# Reviewing a nanobody against ribosomal protein uL10

This site on large ribosomal subunit protein uL10 from Lactobacillaceae poses a mixed chemical problem. Helices and loops present leucines, a proline and a tyrosine close to several acidic side chains. A binder has to cover the greasy surface while leaving those charges with either water or a polar partner.

Target sequence: MSEQTVAIKAKKVASVTEELKNASSIVIINYRGLTVAEVTDLRQQLRDEGVKMEVIKNKVMDRAAAEAGFDDLKPTFNGPTAVVFSSEDPVAGPKIVHNFAKTNDKLKLKGGVIDGEVASLEEITAYAALPSREELLSTLANILQAPVRNFAYGVKAIADKKQSDDGDAA

Starting nanobody: QVQLQESGGGLVQAGGSLRLSCAASGSISRAVMLTWYRQAPGKQREWVATMVSRKMILYASSVEGRFTLSRDNAKNTVYLQMNSLKPEDTAVYYCNLKYPYAAYWGQGTQVTVSS

Modelled complex:
Amino acid sequence: MSEQTVAIKAKKVASVTEELKNASSIVIINYRGLTVAEVTDLRQQLRDEGVKMEVIKNKVMDRAAAEAGFDDLKPTFNGPTAVVFSSEDPVAGPKIVHNFAKTNDKLKLKGGVIDGEVASLEEITAYAALPSREELLSTLANILQAPVRNFAYGVKAIADKKQSDDGDAA
Amino acid sequence: QVQLQESGGGLVQAGGSLRLSCAASGSISRAVMLTWYRQAPGKQREWVATMVSRKMILYASSVEGRFTLSRDNAKNTVYLQMNSLKPEDTAVYYCNLKYPYAAYWGQGTQVTVSS
């Protein structure tokens, strides 16, 4: 009994450790107070973008995060905690969860990991605001559809650049 | 507050290679988007490549397969490796780093590809 239970937990820790190391982004959320319908809706939105949401016991997360080198993430592992793993598109998970939280105040983002480094809630929110892979690719395709002038699509790329230039102090 | 300096441009024969560097005066590890643009004389500035993460790097179709975007966080430097260069790659190349609250541009580096 206890030897089998220890082996199962160790296997789970190893599996989660691998998921943590391989993810492009990770978001830690508190889902307390969401209805079954709301959780189902969130999981479906995530699944549509190839993003996995997994409820993992906090003690398993503590060990897995330590093994993955994400000790600074440990303060987020309290209460009803779920982990959102984005394997390919680092923006997908953060964007979906952030947008869901805008219309449902019970969902709380607590922190995460971006590109292998522990990220603050502010950094996660900034990633959530970035264009998705599909939006970026669509912008590029639109530039090709506006040949010499790059009219519609070039205007979007220029607008993004102008926002960046407006941010310069000098 | 972050200053960017591009380097590595110059004159090169068609088919040749150059590696552009974008050195930042501060940490690049917290930049959420790393982008290269280019502008040829008489043309609008065009997007070349963007890195959101090491697993999400996008290239314009005109450079895909020839250019490689990379970063070295320890050196606070972004690189653009340009291979199989063509005369139409002739332009001033600009580095842009976007952080959560601000974005910064370099001054540009000239790349000239002779036929």
């Amino acid at each position: 009994m206890s030897e089998q239970t220890v082996a199962i937990k160790a296997k789970k820790v190893a599996s989660v450790t691998e998921e943590l190391k391989n993810a492009s982004s990770i978001v830690i959320i508190n889902y307390r107070g969401l209805t079954v319908a709301e959780v189902t809706d969130l999981r479906q939105q995530l699944r549509d973008e190839g993003v996995k949401m997994e409820v993992i016991k906090n003690k398993v997360m503590d060990r897995a995060a330590a093994e993955a080198g994400f000790d600074d993430l440990k303060p987020t592992f309290n209460g009803p905690t779920a982990v959102v793993f984005s394997s390919e598109d680092p923006v997908a998970g953060p964007k979906i969860v952030h947008n869901f939280a805008k219309t449902n105040d019970k969902l709380k983002l607590k922190g995460g990991v971006i590109d292998g480094e522990v990220a603050s809630l502010e950094e996660i929110t900034a990633y959530a605001a970035l264009p998705s892979r599909e939006e970026l690719l669509s912008t590029l395709a639109n530039i090709l559809q506006a040949p010499v002038r790059n009219f519609a699509y070039g205007v979007k790329a220029i607008a993004d650049k102008k926002q960046s230039d407006d941010g310069d102090a000098a | 507050q972050v200053q960017l300096q591009e380097s590595g441009g110059g004159l090169v024969q068609a088919g040749g290679s150059l590696r552009l560097s974008c050195a930042a005066s501060g940490s690049i590890s917290r930049a959420v988007m790393l982008t290269w643009y280019r502008q040829a004389p008489g043309k609008q500035r065009e997007w070349v490549a963007t890195m959101v993460s090491r697993k999400m790097i996008l290239y314009a179709s005109s450079v895909e397969g020839r250019f490689t975007l990379s970063r070295d966080n320890a050196k606070n430097t972004v690189y653009l490796q340009m291979n199989s260069l063509k005369p139409e790659d002739t332009a001033v190349y600009y580095c842009n780093l976007k952080y959560p609250y601000a974005a910064y541009w370099g001054q540009g580096t000239q790349v000239t590809v002779s036929s």

All structures and effects on binding here are computed from a model's assessment of the interface, and none is measured. Numbering is sequential along each chain and follows no antibody scheme. Each step swaps nanobody residues in the parent sequence, meaning the best design so far.

## 1. Val52→Ile, Ser53→Asp, Lys98→Pro, Tyr104→Gly

The modelled interaction gets much weaker, and the swaps are dropped. In the parent's CDR2, Val52 rests on target Tyr127, while Ser53 hydrogen-bonds to target Ser24 and lies against Pro90 and Asp115. The CDR3 positions, 98 and 104, make little contact. The variant cannot be placed reliably. Aspartate may repel target Asp115, or proline and glycine may disturb CDR3.

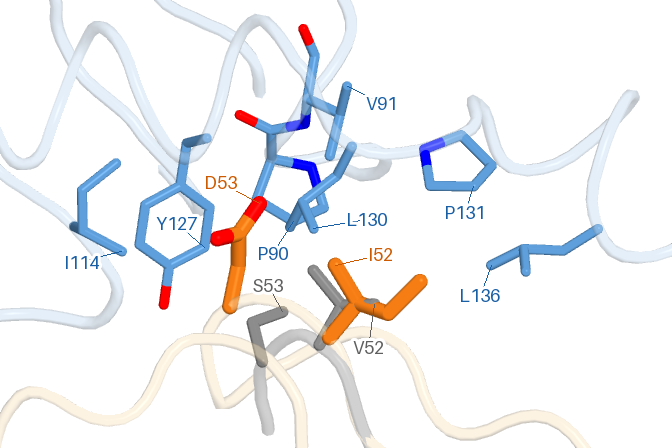
Val52→Ile and Ser53→Asp are overlaid on the parent pose near target Pro90 and Tyr127, with old side chains gray, new ones orange and target residues blue. The close-ups each come from a single predicted structure, whose polar contacts are dashed; the text follows the consensus of the predictions, so the two can differ.

## 2. Val52→Thr, Ser53→Ala, Leu58→Asn, Tyr104→Leu

This set also makes the modelled interaction much weaker, so the parent sequence stays. Leu58 in CDR2 normally meets target Leu136 and Leu137. No dependable pose emerges, but more polar residues at 52 and 58 plausibly suit their hydrophobic partners poorly, and alanine lacks the hydroxyl of Ser53.

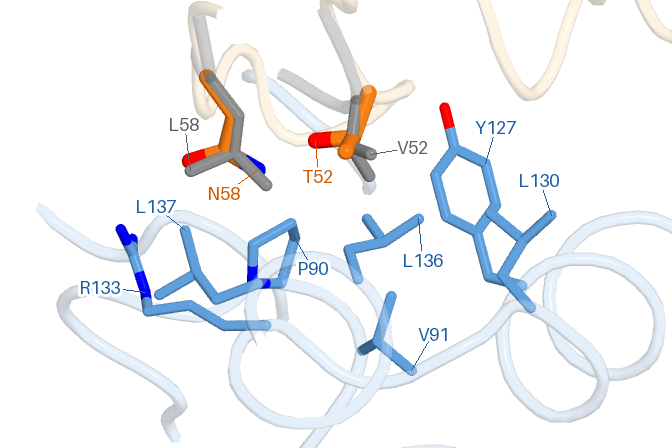
Val52→Thr and Leu58→Asn are overlaid on the parent pose beside target Tyr127, Leu136 and Leu137.

## 3. Val32→Pro, Arg54→Lys

The modelled interaction weakens, and neither swap is kept. Val32 in CDR1 covers target Tyr127 and Leu130, while Arg54 in CDR2 forms a salt bridge and a backbone hydrogen bond with target Asp115. The new contacts are uncertain. Proline could distort CDR1, although its effect cannot be separated from lysine's.

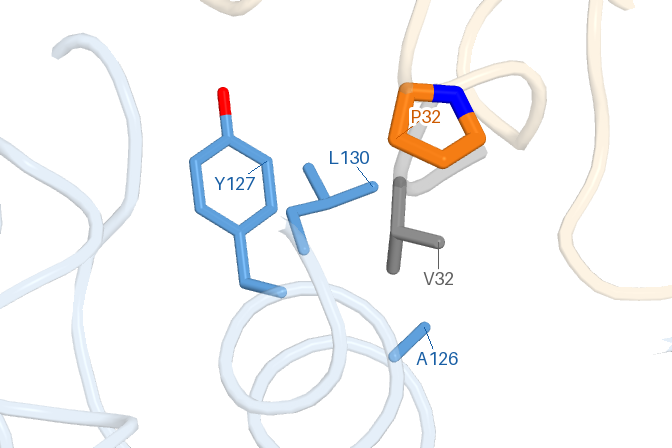
Val32→Pro appears with target Ala126, Tyr127 and Leu130.

## 4. Ser29→Lys, Ser53→Met, Pro100→Leu, Tyr101→Phe

A weaker modelled interaction leaves the parent sequence in place. Its CDR3 sets Pro100 against target Ala126 and Tyr101 against Glu122, while Ser29 in CDR1 only grazes target Glu117. The variant has no trustworthy placement. Crowding by the larger side chains at 53 and 100 is one possible cause.

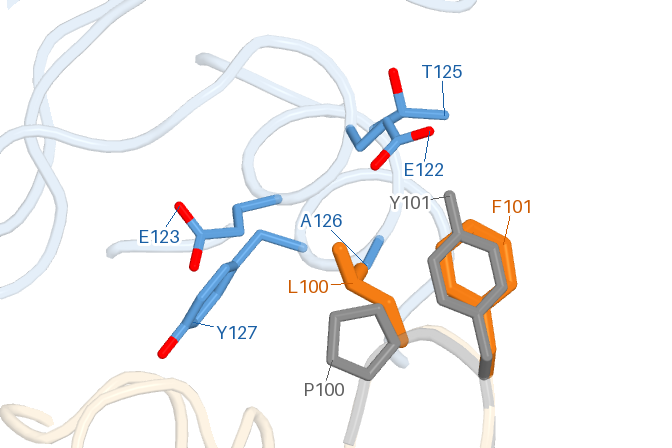
Pro100→Leu and Tyr101→Phe are overlaid on the parent pose along target Glu122, Glu123 and Ala126.

## 5. Ser29→Ala, Ala103→Leu

The modelled interaction is essentially unchanged, and the pair is not adopted. The pose shifts, but alanine at 29 skims target Glu117 just as serine does. Leucine at 103 in CDR3 gains only a glancing contact with target Lys156. Both positions appear peripheral.

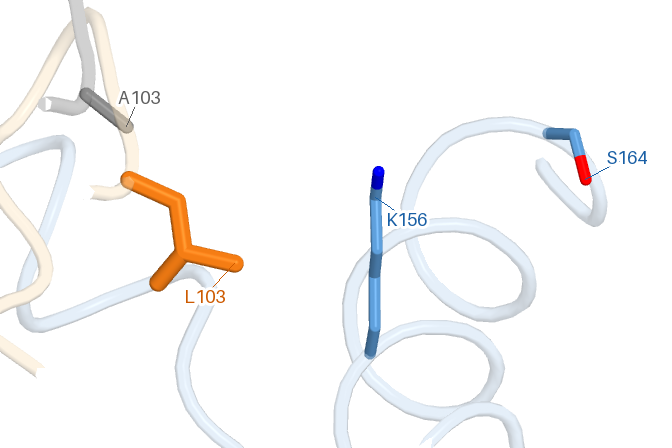
Ala103→Leu is shown with target Lys156 and Ser164.

## 6. Val52→Asn, Ser53→Asp, Leu58→Phe, Tyr101→Arg

Together these leave the modelled interaction far weaker, and they are discarded. With no reliable pose, only the parent's contacts offer clues. Asparagine would put an amide against target Tyr127, aspartate would again approach target Asp115, and phenylalanine would bring a rigid ring to target Leu136 and Leu137. Arginine might suit target Glu122, but any benefit is hidden.

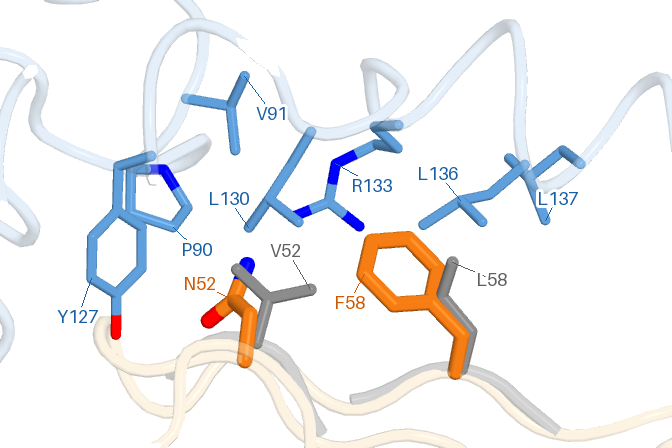
Leu58→Phe and Val52→Asn are overlaid on the parent pose near target Tyr127, Leu136 and Leu137.

## 7. Arg54→Lys, Lys55→Arg, Leu58→Met, Tyr101→Ser

The modelled interaction gets stronger, and this becomes the parent sequence. In CDR2, Lys54 loses the salt bridge to target Asp115 but keeps the backbone hydrogen bond. Arg55 retains a hydrogen bond to the target backbone at Asn22 and adds one at Ser87. Flexible, nonpolar Met58 still covers target Leu136 and Leu137 and also reaches Arg133. In CDR3, the small Ser101 largely withdraws from target Glu122.

The pose shifts too. Binder Arg30 gains a salt bridge to target Glu122, binder Pro100 meets that same glutamate, and target Leu130 trades contact with binder Val32 for Val52. The wider reach of CDR2 may explain the gain, but no swap is isolated.

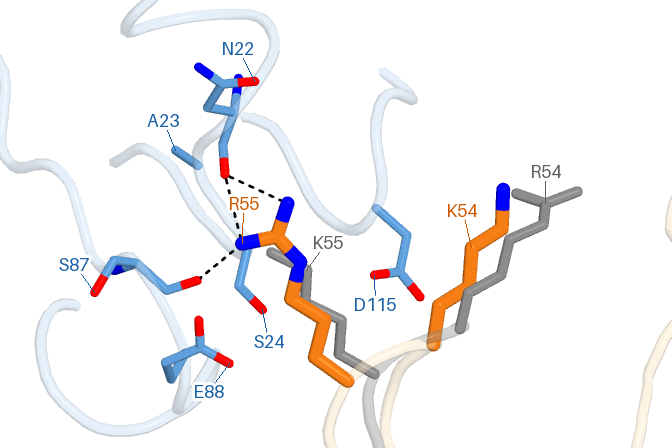
Lys55→Arg and Arg54→Lys appear among target Asn22, Ser24, Ser87 and Asp115.

## 8. Arg30→Lys, Val32→Pro, Arg55→Met, Met56→Leu

The modelled interaction weakens sharply, so the parent sequence stands. Its Arg30 in CDR1 pairs with target Glu122 and Glu123, Val32 lies on target Ala126 and Tyr127, and Met56 in CDR2 contacts target Pro90 and Arg133. The variant's pose is unresolved. Methionine at 55 has no side-chain donor for the target backbone, and proline may again strain CDR1.

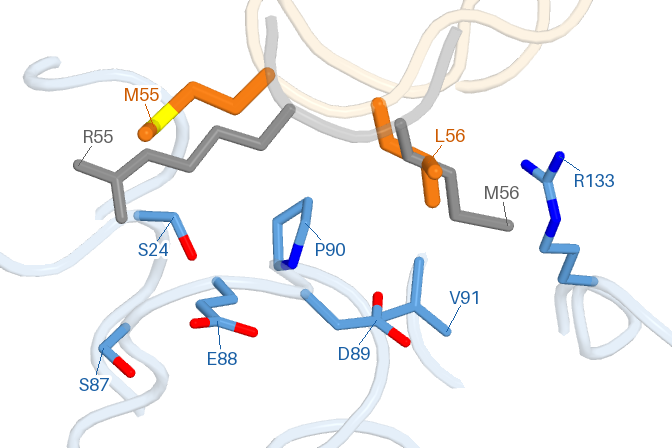
Arg55→Met and Met56→Leu are drawn with target Ser24, Ser87, Pro90 and Arg133.

## 9. Ala31→Val, Lys98→Met

This pair strengthens the modelled interaction and is carried forward. Before and after, position 31 in CDR1 only brushes target Tyr127, as does position 98 in CDR3 with target Leu130, so the contacts do not explain the gain. Removing a charge near leucine, or adding nonpolar bulk near tyrosine, may help.

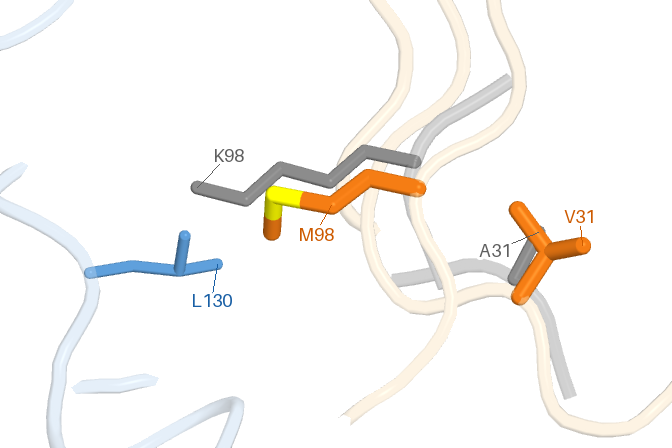
Lys98→Met and Ala31→Val are shown with target Leu130.

## 10. Lys54→Leu, Arg55→Lys, Met56→Gln, Ile57→Leu

The modelled interaction gets weaker, and these CDR2 swaps are set aside. Each position keeps its partners, including the hydrogen bonds to target Asp115, Asn22 and Ser87. Binder Val31 even gains a backbone hydrogen bond to target Tyr127, and framework Trp47 reaches target Ala141. The contacts leave the loss unexplained, though polar glutamine may suit target Pro90 less well than methionine does.

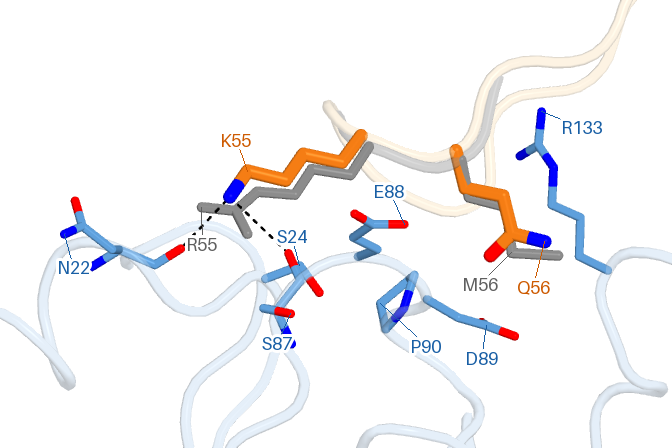
Arg55→Lys and Met56→Gln appear near target Asn22, Ser87, Pro90 and Arg133, with the parent overlaid on the new pose.

## 11. Leu34→Ala, Ala102→Ser

The modelled interaction holds about level, and the parent sequence is retained. Neither position 34 in CDR1 nor 102 in CDR3 touches the target consistently, before or after, which fits the neutral result.

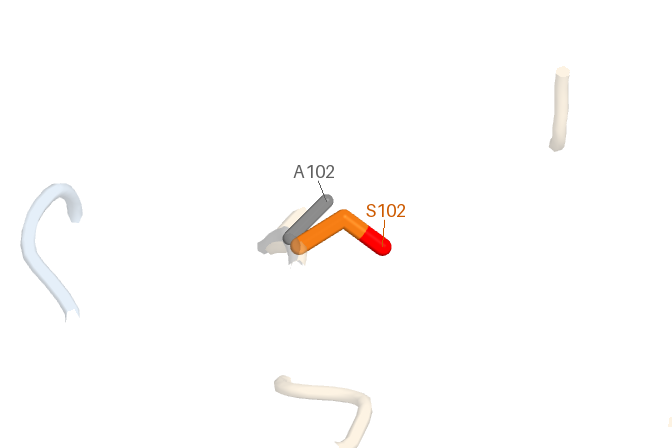
Ala102→Ser is shown with the parent overlaid on the new pose and no target residue close enough to draw.

## 12. Leu34→Ala, Tyr99→Met

The result is a stronger modelled interaction, and both swaps enter the parent sequence. Neither position has a lasting target contact in either design, but the pose moves. Binder Arg30 gives up its salt bridge to target Glu122 and hydrogen-bonds to the target backbone at Ile114, Glu117 and Val118. Since Leu34→Ala also occurs in the neutral step 11, Tyr99→Met in CDR3 is the likelier cause, perhaps acting through loop shape, alone or with Ala34.

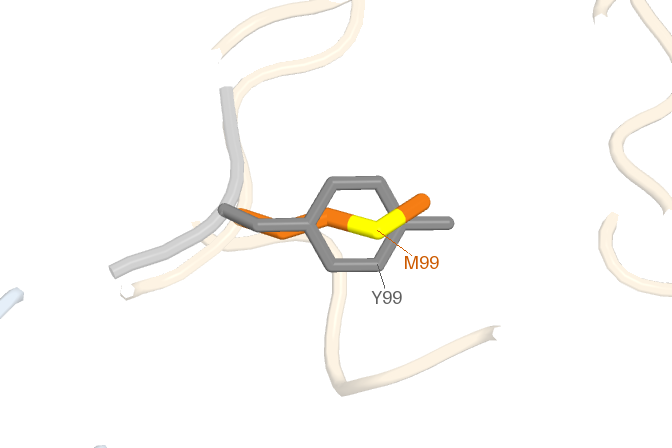
Tyr99→Met is shown with the parent overlaid on the new pose and no target residue within drawing range.

## 13. Val52→Pro, Pro100→Asp

The modelled interaction becomes much weaker, and the pair is rejected. In the parent, Val52 nestles against target Tyr127 and Leu130, and Pro100 against target Glu122, Glu123 and Ala126. The variant cannot be positioned with confidence. Aspartate probably repels the glutamates, while proline at 52 may bend CDR2.

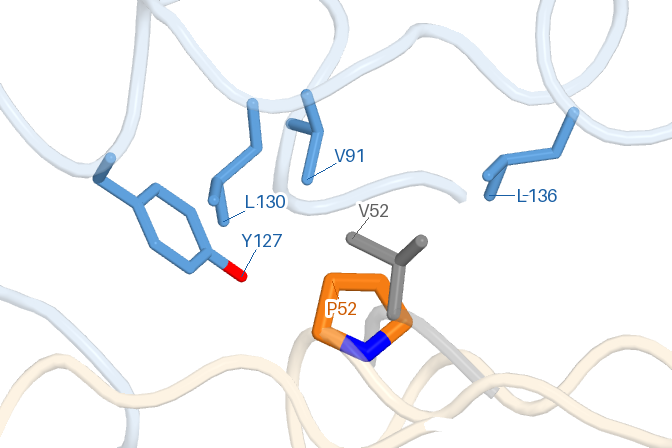
Val52→Pro appears with target Val91, Tyr127, Leu130 and Leu136.

## 14. Val31→Asp, Arg55→Asn

These swaps greatly weaken the modelled interaction and are not kept. The new geometry is uncertain. Asparagine may be too short to replace the bonds from Arg55 to target Asn22 and Ser87, and aspartate introduces a charge near target Tyr127 on an already acidic helix.

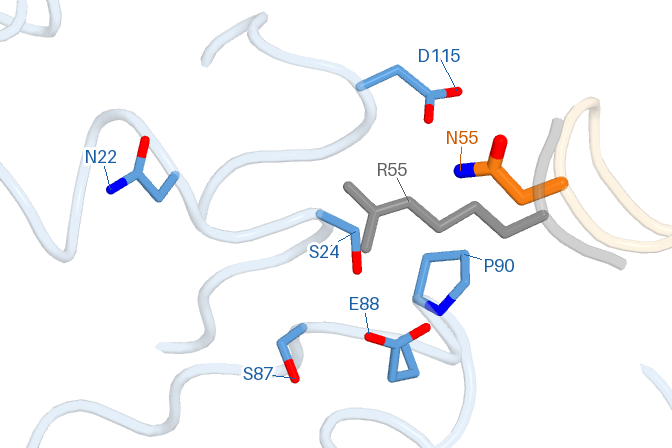
Arg55→Asn is drawn with target Asn22, Ser24 and Ser87.

## 15. Met33→Trp, Met58→Ser, Pro100→Arg, Ser101→Asp

The modelled interaction is far weaker, leaving the parent sequence unchanged. No credible pose is available. Tryptophan could crowd the spot where Met33 of CDR1 meets target Leu136, and serine at 58 would remove nonpolar cover from target Leu136 and Leu137. Losing Pro100 may also loosen CDR3, while Asp101 adds negative charge to a loop facing target glutamates.

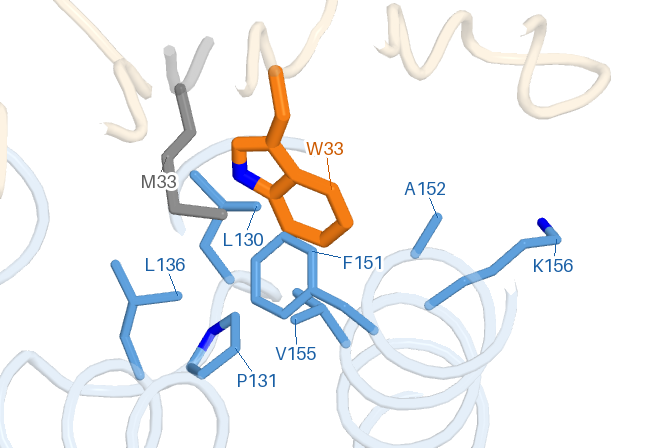
Met33→Trp appears with target Leu130, Leu136 and Phe151.

## The resulting design

The best design combines steps 7, 9 and 12. Its modelled interaction is much stronger than the starting nanobody's, and its interface is predicted with confidence.

Final sequence: QVQLQESGGGLVQAGGSLRLSCAASGSISRVVMATWYRQAPGKQREWVATMVSKRMIMYASSVEGRFTLSRDNAKNTVYLQMNSLKPEDTAVYYCNLMMPSAAYWGQGTQVTVSS

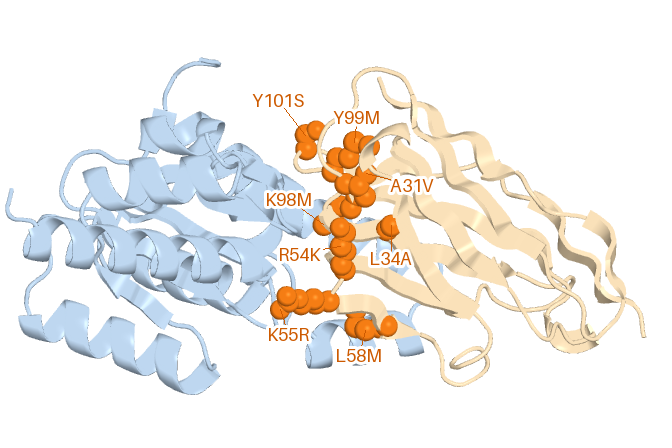
The final complex shows the target in pale blue and the binder in pale orange, with side chains that differ from the start as orange spheres.

## What the predictions favor

The predictions favor a nonpolar core of moderately sized side chains. Binder Val32 and Val52 cover target Tyr127 and Leu130, and methionines at 33, 56, 58 and 98 spread over target Pro90, Leu130, Arg133, Leu136 and Leu137. The framework extends this surface, with Trp47 and Thr50 on target Leu140, and Tyr37 and Trp105 on target Val148.

Around that core, they favor long hydrogen-bond donors. Binder Arg30 serves target Glu123 and nearby backbone, Arg55 reaches the target backbone at Asn22 and Ser87, and framework Arg71 pairs with target Asp115. Position 54 keeps its backbone bond to that aspartate as arginine, lysine or leucine. Compact Ser53 and Pro100 appear worth preserving.

The changes to avoid are inferred from grouped swaps: acidic residues at 31, 53 or 100, polar ones at 52 or 58, proline at 32 or 52, and a short or nonpolar side chain at 55.